The binder covered a mostly helical surface of a bacterial deoxyguanosinetriphosphate triphosphohydrolase-like protein, where leucines and tyrosines lay among charged side chains, many of them arginines, with a few loops alongside. All structures and outcomes here were computed, and none was measured.

Target sequence: METALAPYAMDESRSRGRAIPEPEHPYRSAFERDRDRIIHCAAFRRLEGKTQVFTPGVNENYRTRLTHTIEVAQIGRTIARVLGLNEILTEAICLGHDLGHSPFGHTGEQVLGELTGPWGGFEHNRQALRIVDFLEHPYESFAGLNLCYETRLGLGRHHSPYDKPQSDEFAEPVPSLEGQAADAADRIAYNCHDLEDGLLSGLIEEADLQSVRLFTEAREKVGAERMTDRVVRRTRTVKTLLDRLVRNVIETSKEIVEHAQIRSIEDVYASGRSLVGPDPDIEAGMRELELFLLRNFYLHPSFVETARNIRIWLTEVFEILCHDPHRMPRYYQNMVESQGLQRTVCDYIAGMTDRYCLSWLKGPV

The starting design was an 82-residue minibinder with an N-terminal loop and three helices: MPRRLLVPWQALYRQISLIDRFEKFAEESGNMTEEDREMFEELRRIYEEIKEADDEEEVRRLLEEWFDIMEELERRFEERRR

In silico complex, binder last:
Amino acid sequence: METALAPYAMDESRSRGRAIPEPEHPYRSAFERDRDRIIHCAAFRRLEGKTQVFTPGVNENYRTRLTHTIEVAQIGRTIARVLGLNEILTEAICLGHDLGHSPFGHTGEQVLGELTGPWGGFEHNRQALRIVDFLEHPYESFAGLNLCYETRLGLGRHHSPYDKPQSDEFAEPVPSLEGQAADAADRIAYNCHDLEDGLLSGLIEEADLQSVRLFTEAREKVGAERMTDRVVRRTRTVKTLLDRLVRNVIETSKEIVEHAQIRSIEDVYASGRSLVGPDPDIEAGMRELELFLLRNFYLHPSFVETARNIRIWLTEVFEILCHDPHRMPRYYQNMVESQGLQRTVCDYIAGMTDRYCLSWLKGPV
Amino acid sequence: MPRRLLVPWQALYRQISLIDRFEKFAEESGNMTEEDREMFEELRRIYEEIKEADDEEEVRRLLEEWFDIMEELERRFEERRR
């Protein structure tokens, strides 16, 4: 028995469909087929081999992008369920949102962007669309996955990027509420994940977090001072924070939607604003945490030498492949004529796992 | 050709995207001043300067300015909520 959707949810009967028409499936919805196509694609499998933060000699305790993506989907479905949204569309967007990330985390993305600046640069949301629309080729009759418009909109509008794509393929100024729920889920997940990973790695100490209100309030709520096991204390504190953020987003978003009199998907798009998010107090606390993570985790001096090595590594692989493109698989070679050499080399490198990319550098001495 | 320093662009990119939403929310609430708007634009200018910087001390200076501006914006909006 299916749960009734709220009137502002994206109902599959209202979908703008696929670019290439396909017969309806007898018992799976179009958004379920999109989710399944994302899960089964090669780029999704490669998320296991990509880390969010790359550090040489890192133990396997850091989350991969696959683990992150699965947890975002779990949070996103919870938000969607309670708000009466389309859970399956929300899940599909969550599962697809990281497909476009390069090897070596944020450092890799910066380097690829620099290398490809004359040819359009590199941005992970644009890359996710390239993957699902073009680079994946599991079907003989079309390129990509032929996802529904609404799934593609969620991927294309994921986080309001400062560096917007040059072309605007979507008429809608904001994502559906399902896409906005996916954005909120991602923000909650990466802040909690990076906080926990920073503590686990020792790059951040609990004493350093005394100035971060959301963390100290979470510690107080779990009774952290009564916990002697450092691992249990960290885990319980971060999970308590995560639960608070999810609850606040749900409660606040219900109020926003009600006060704005949002009664349809058309009202969502006409609003031109984000309707899913935390209240102003939690928002300020999240910005405080995010600023703390920037200063004390992402900018940590221990990453400097690694980042320099990543630039050298990726630049060398890029140059090798640009000079000798038939070292790429035939599928990529065939794309050079239509999209150009440098874009194709970028697509190929962006699709590598961390380990595979490093294996290019271990060639003959 | 200047050598660009590596910075955590994904983290900075997230910050800029959140600032765009924060600014839009503040505009819709009616609490945005012209001075606040100039501070948001300065954050965007700093982001672009970091992208082009090839001197570590300049990047460090720009990041400190970023943190100072962010802290001042938070102070202003906290005061307006009281």

The first trial, Glu28Asp, shortened a side chain in binder helix 1 that leaned on the target's Arg273 and formed a salt bridge with it. The mutation was predicted to be tolerated, with no gain, so the starting design remained the current lead. Aspartate kept the bridge, suggesting that either acid could serve here.

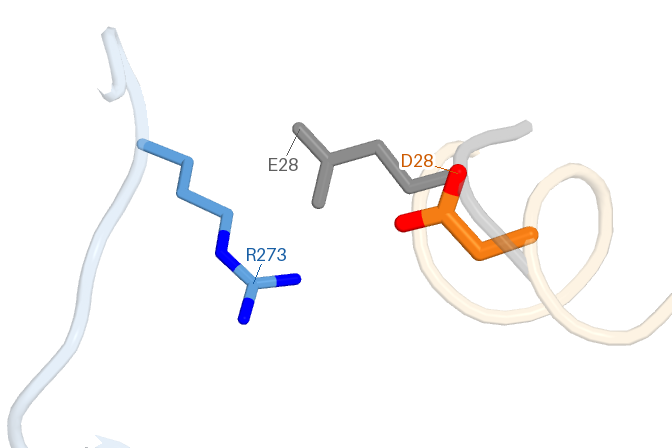
Glu28Asp beside the target's Arg273, with the old side chain gray, the new one orange and target residues blue. Only one of the repeated predictions is pictured each time, with dashes for its possible hydrogen bonds; the description keeps to bonds found in a majority of the models.

Ala11Met enlarged a helix 1 residue that rested against the target's Tyr298. It ranked worse. Methionine reached Leu294 as well, but the binder's Leu12, Gln15 and Leu18 lost contacts, so the added bulk may have displaced the helix.

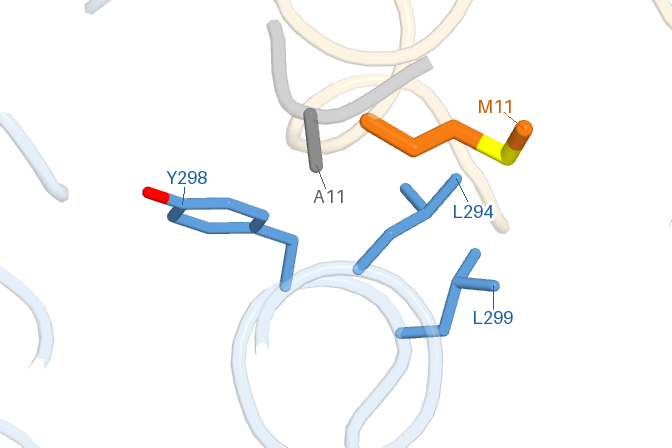
Ala11Met near the target's Leu294, Tyr298 and Leu299, with the old binder overlaid on the new pose.

Phe22Glu replaced a helix 1 ring lying against the target's Arg287. This was predicted to diminish binding sharply. Glutamate formed a salt bridge with that arginine, but the binder's Leu12, Tyr13 and Gln15 lost contacts. Charge pairing apparently could not replace the ring's broad packing surface.

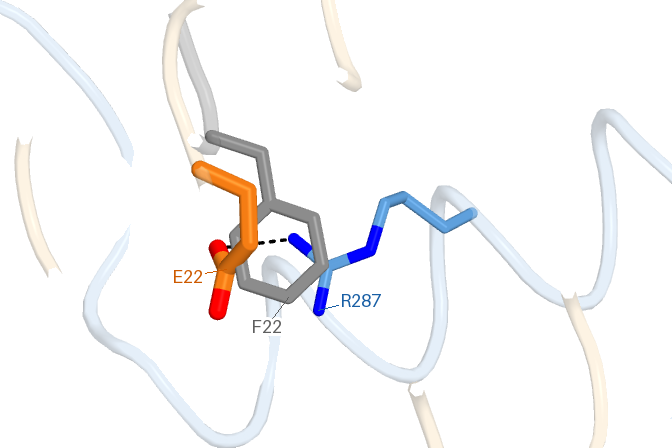
Phe22Glu beside the target's Arg287.

In the binder's N-terminal loop, Leu5Val altered a residue with a backbone hydrogen bond to the target's Gln110. It ranked far better and became the current lead. The bond persisted, and the contacts do not explain the gain. Valine branches close to the backbone and favors extended conformations, which may have steadied the loop.

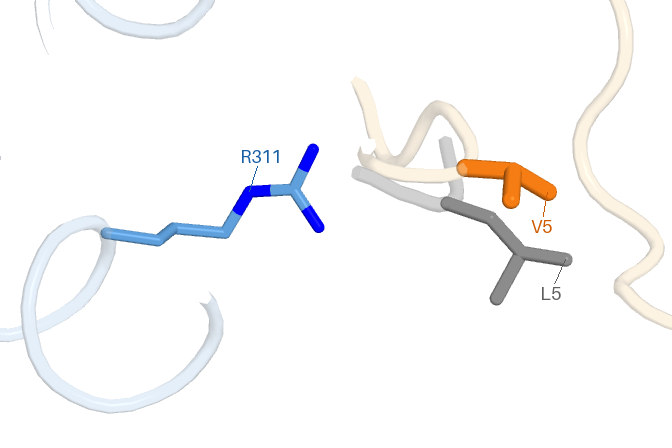
Leu5Val near the target's Arg311.

Phe25Glu exchanged a helix 1 ring that now lay against the target's Glu283. The mutation was expected to enhance affinity and was carried forward. Glutamate made a salt bridge with Arg287, plausibly a useful pairing while the binder's Phe22 was still there to pack against that arginine.

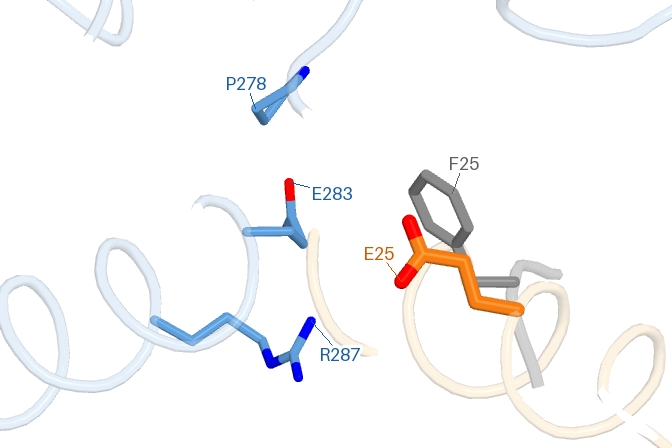
Phe25Glu among the target's Pro278, Glu283 and Arg287.

Near the start of helix 1, Trp9Pro replaced a residue that only grazed the target's His106 in the current lead. It was expected to hurt. Proline touched Thr107, but the binder's Val5 and Val7 lost their backbone hydrogen bonds to the target's Gln110. Its rigid ring may have redirected the preceding loop.

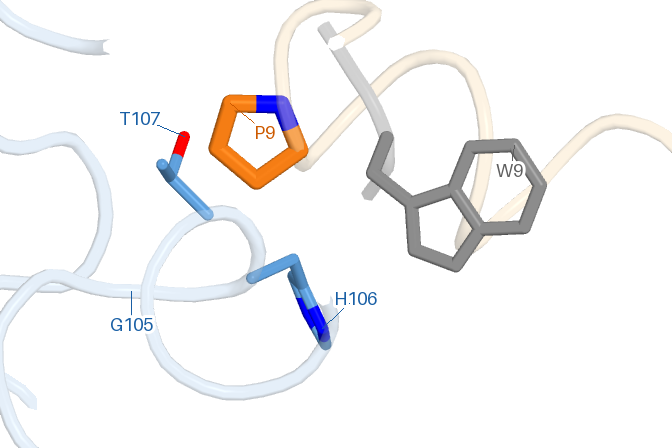
Trp9Pro near the target's Gly105, His106 and Thr107, with the old binder overlaid on the new pose.

Leu63Met changed a helix 3 residue in contact with the target's Leu299. The two designs ranked about equally, and leucine stayed. Methionine touched both Leu294 and Leu299, so the site seemed to accept either hydrophobic side chain without rewarding extra reach.

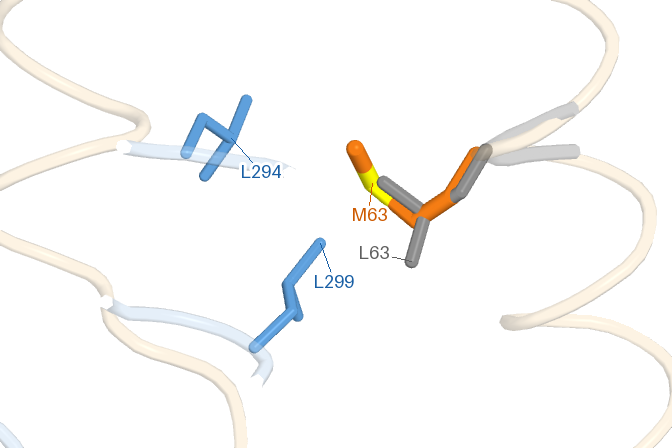
Leu63Met beside the target's Leu294 and Leu299.

Arg14Tyr substituted a helix 1 arginine that lay along the target's Tyr190. A reduction in affinity was expected. Tyrosine kept that contact, leaving the cause unclear, though arginine's charge may have suited the nearby target Asp194, its salt bridge partner in the starting design.

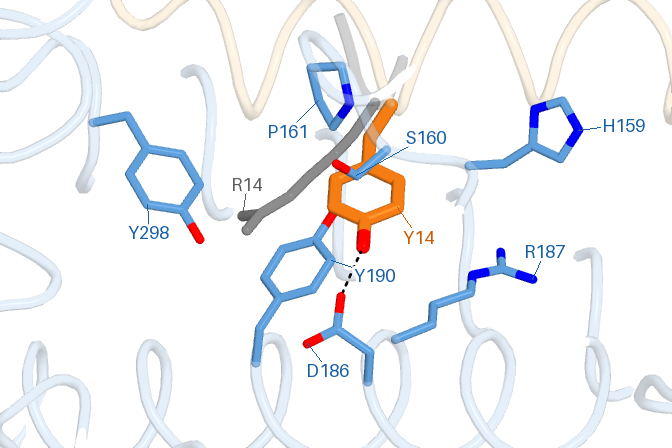
Arg14Tyr with target residues including Asp186, Arg187, Tyr190 and Tyr298.

Leu18Lys put a charge on a helix 1 position that packed against the target's Arg187. It was predicted to leave binding much the same and was not kept. Lysine added contact with Glu290 but brought its positive charge close to Arg187, and the effects may have cancelled.

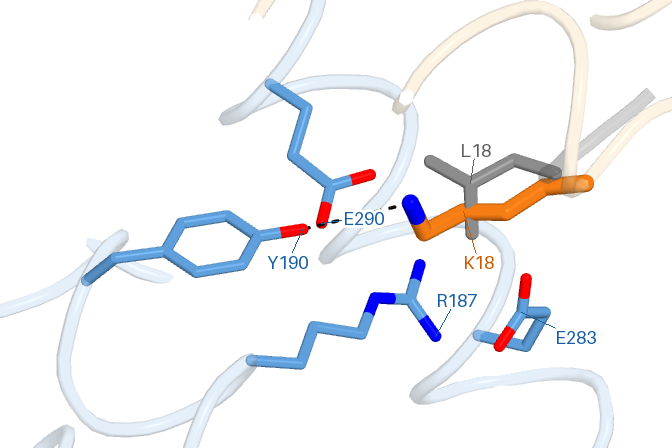
Leu18Lys among the target's Arg187, Tyr190, Glu283 and Glu290.

Just before helix 1, Pro8Thr replaced a ring nestled against the target's Tyr298 and Leu299. The prediction was that this would be damaging. Threonine merely brushed Leu299, so the lost nonpolar packing was a likely cause.

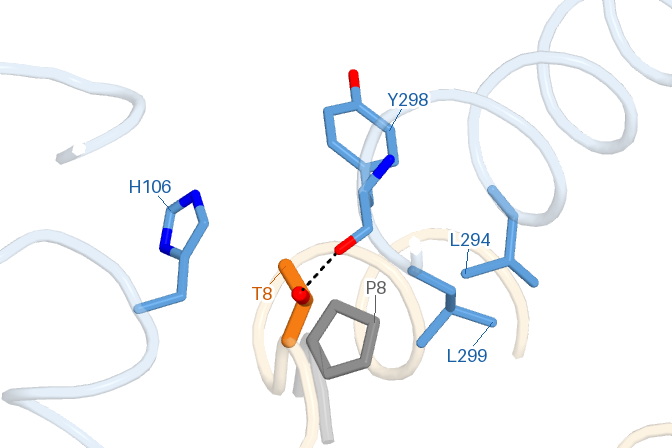
Pro8Thr near the target's His106, Leu294, Tyr298 and Leu299.

Phe67Leu shrank a helix 3 residue that spanned the target's Leu291, Leu294, Arg295 and Leu299. It ranked far worse. Leucine reached only Leu294 and Arg295, suggesting that the full aromatic ring was needed to cover this hydrophobic patch.

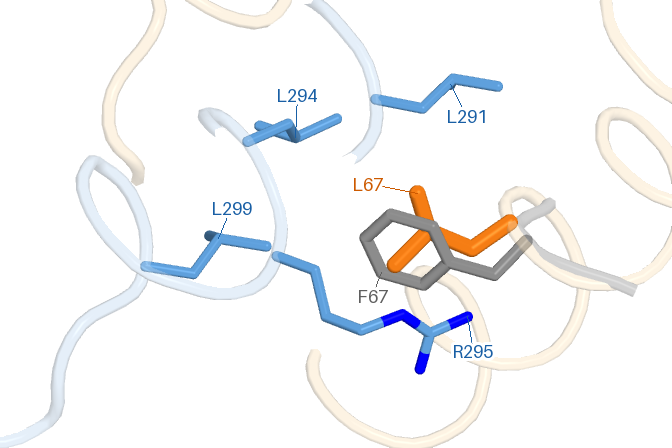
Phe67Leu facing the target's Leu291, Leu294, Arg295 and Leu299.

The next trial was Glu25Leu + Glu48Lys. The binder's Glu25 had paired with the target's Arg287, while Glu48, in helix 2, had hardly reached the target's Tyr162. Together they were predicted to be neutral, and neither was kept. Leucine traded the salt bridge for packing on Glu283, and lysine touched and hydrogen bonded to Tyr162. A gain may have offset a loss, or both changes may have mattered little.

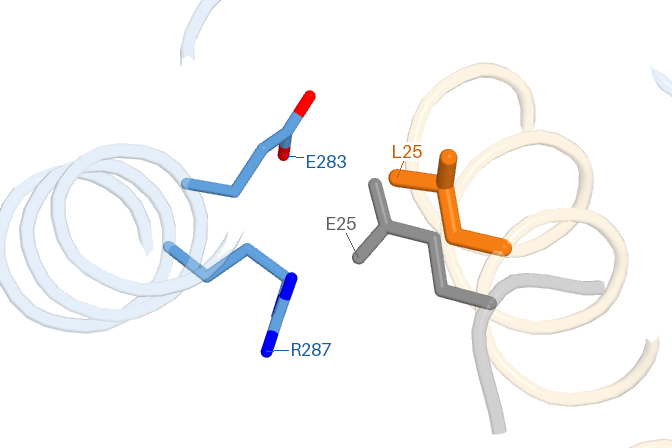
Glu25Leu beside the target's Glu283 and Arg287.

Leu6Trp enlarged a binder loop residue seated among the target's Thr107, Gln110, Ala307 and Arg311. This was predicted to diminish binding. Tryptophan hydrogen bonded to Thr107 and reached Leu299 and Phe303, but no longer packed on Gln110 or Arg311. The smaller leucine probably fitted the site better.

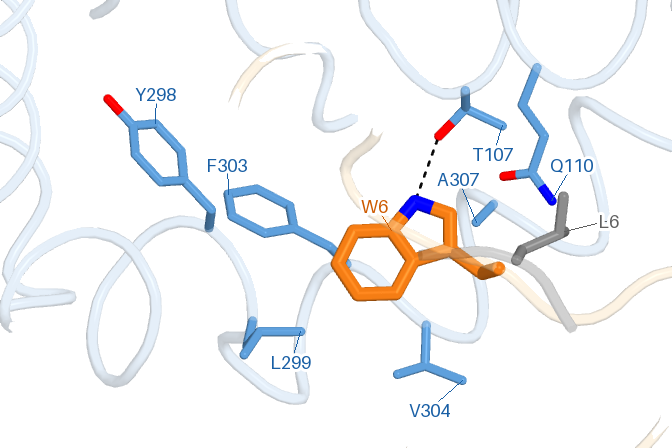
Leu6Trp among target residues including Thr107, Gln110, Leu299, Phe303 and Ala307.

Ser17Gln + Leu18Ile changed neighbors in helix 1, where serine had skimmed the target loop from His159 to Tyr162 and leucine had touched Arg187. The pair was predicted to boost binding and joined the current lead. Glutamine reached His159, packing against it and hydrogen bonding to its backbone, while isoleucine shifted toward Arg287 and Glu290. Either or both could account for the gain.

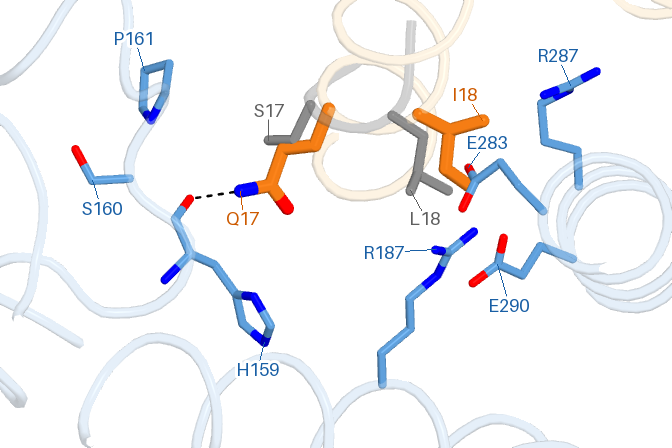
Ser17Gln + Leu18Ile with target residues including His159, Arg187, Arg287 and Glu290.

Val5Gln revisited the binder loop residue whose backbone bonded to the target's Gln110. It ranked worse and was dropped. Glutamine lost that bond and made only glancing contact with Gln110 and Arg311. Like leucine, it lacks valine's branch near the backbone, consistent with a role for loop shape.

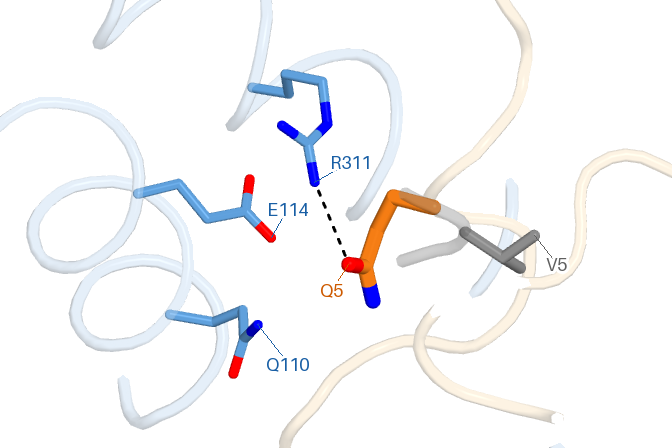
Val5Gln near the target's Gln110, Glu114 and Arg311.

The best design carried Leu5Val + Ser17Gln + Leu18Ile + Phe25Glu. It ranked far better than the start, and its interface was predicted with confidence.

Final sequence: MPRRVLVPWQALYRQIQIIDRFEKEAEESGNMTEEDREMFEELRRIYEEIKEADDEEEVRRLLEEWFDIMEELERRFEERRR

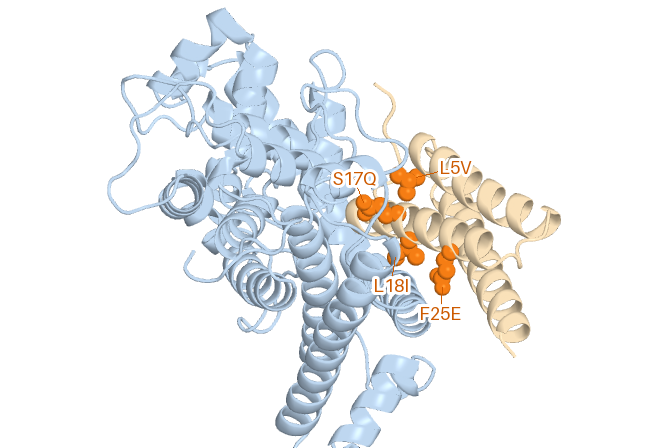
The whole final complex, with the target pale blue, the binder pale orange and side chains that differ from the start as orange spheres.

Against this target, the predictions favor nonpolar cover for the patch formed by Leu291, Leu294, Tyr298 and Leu299. On the binder, that means a large ring at Phe67, compact residues at Pro8 and Ala11, and leucine or methionine at 63. They also favor a binder loop with valine at 5 and leucine at 6, its backbone hydrogen bonded to the target's Gln110.

Along helix 1, the preferred residues are arginine at 14, against the target's Tyr190, and phenylalanine at 22, against its Arg287. Glutamate at 25 is favored over phenylalanine, and glutamine at 17 with isoleucine at 18 is favored as a pair. The changes to avoid are extra bulk at binder positions 6 and 11, proline at 9, a smaller side chain at 67, and giving up the ring at 22 for a salt bridge.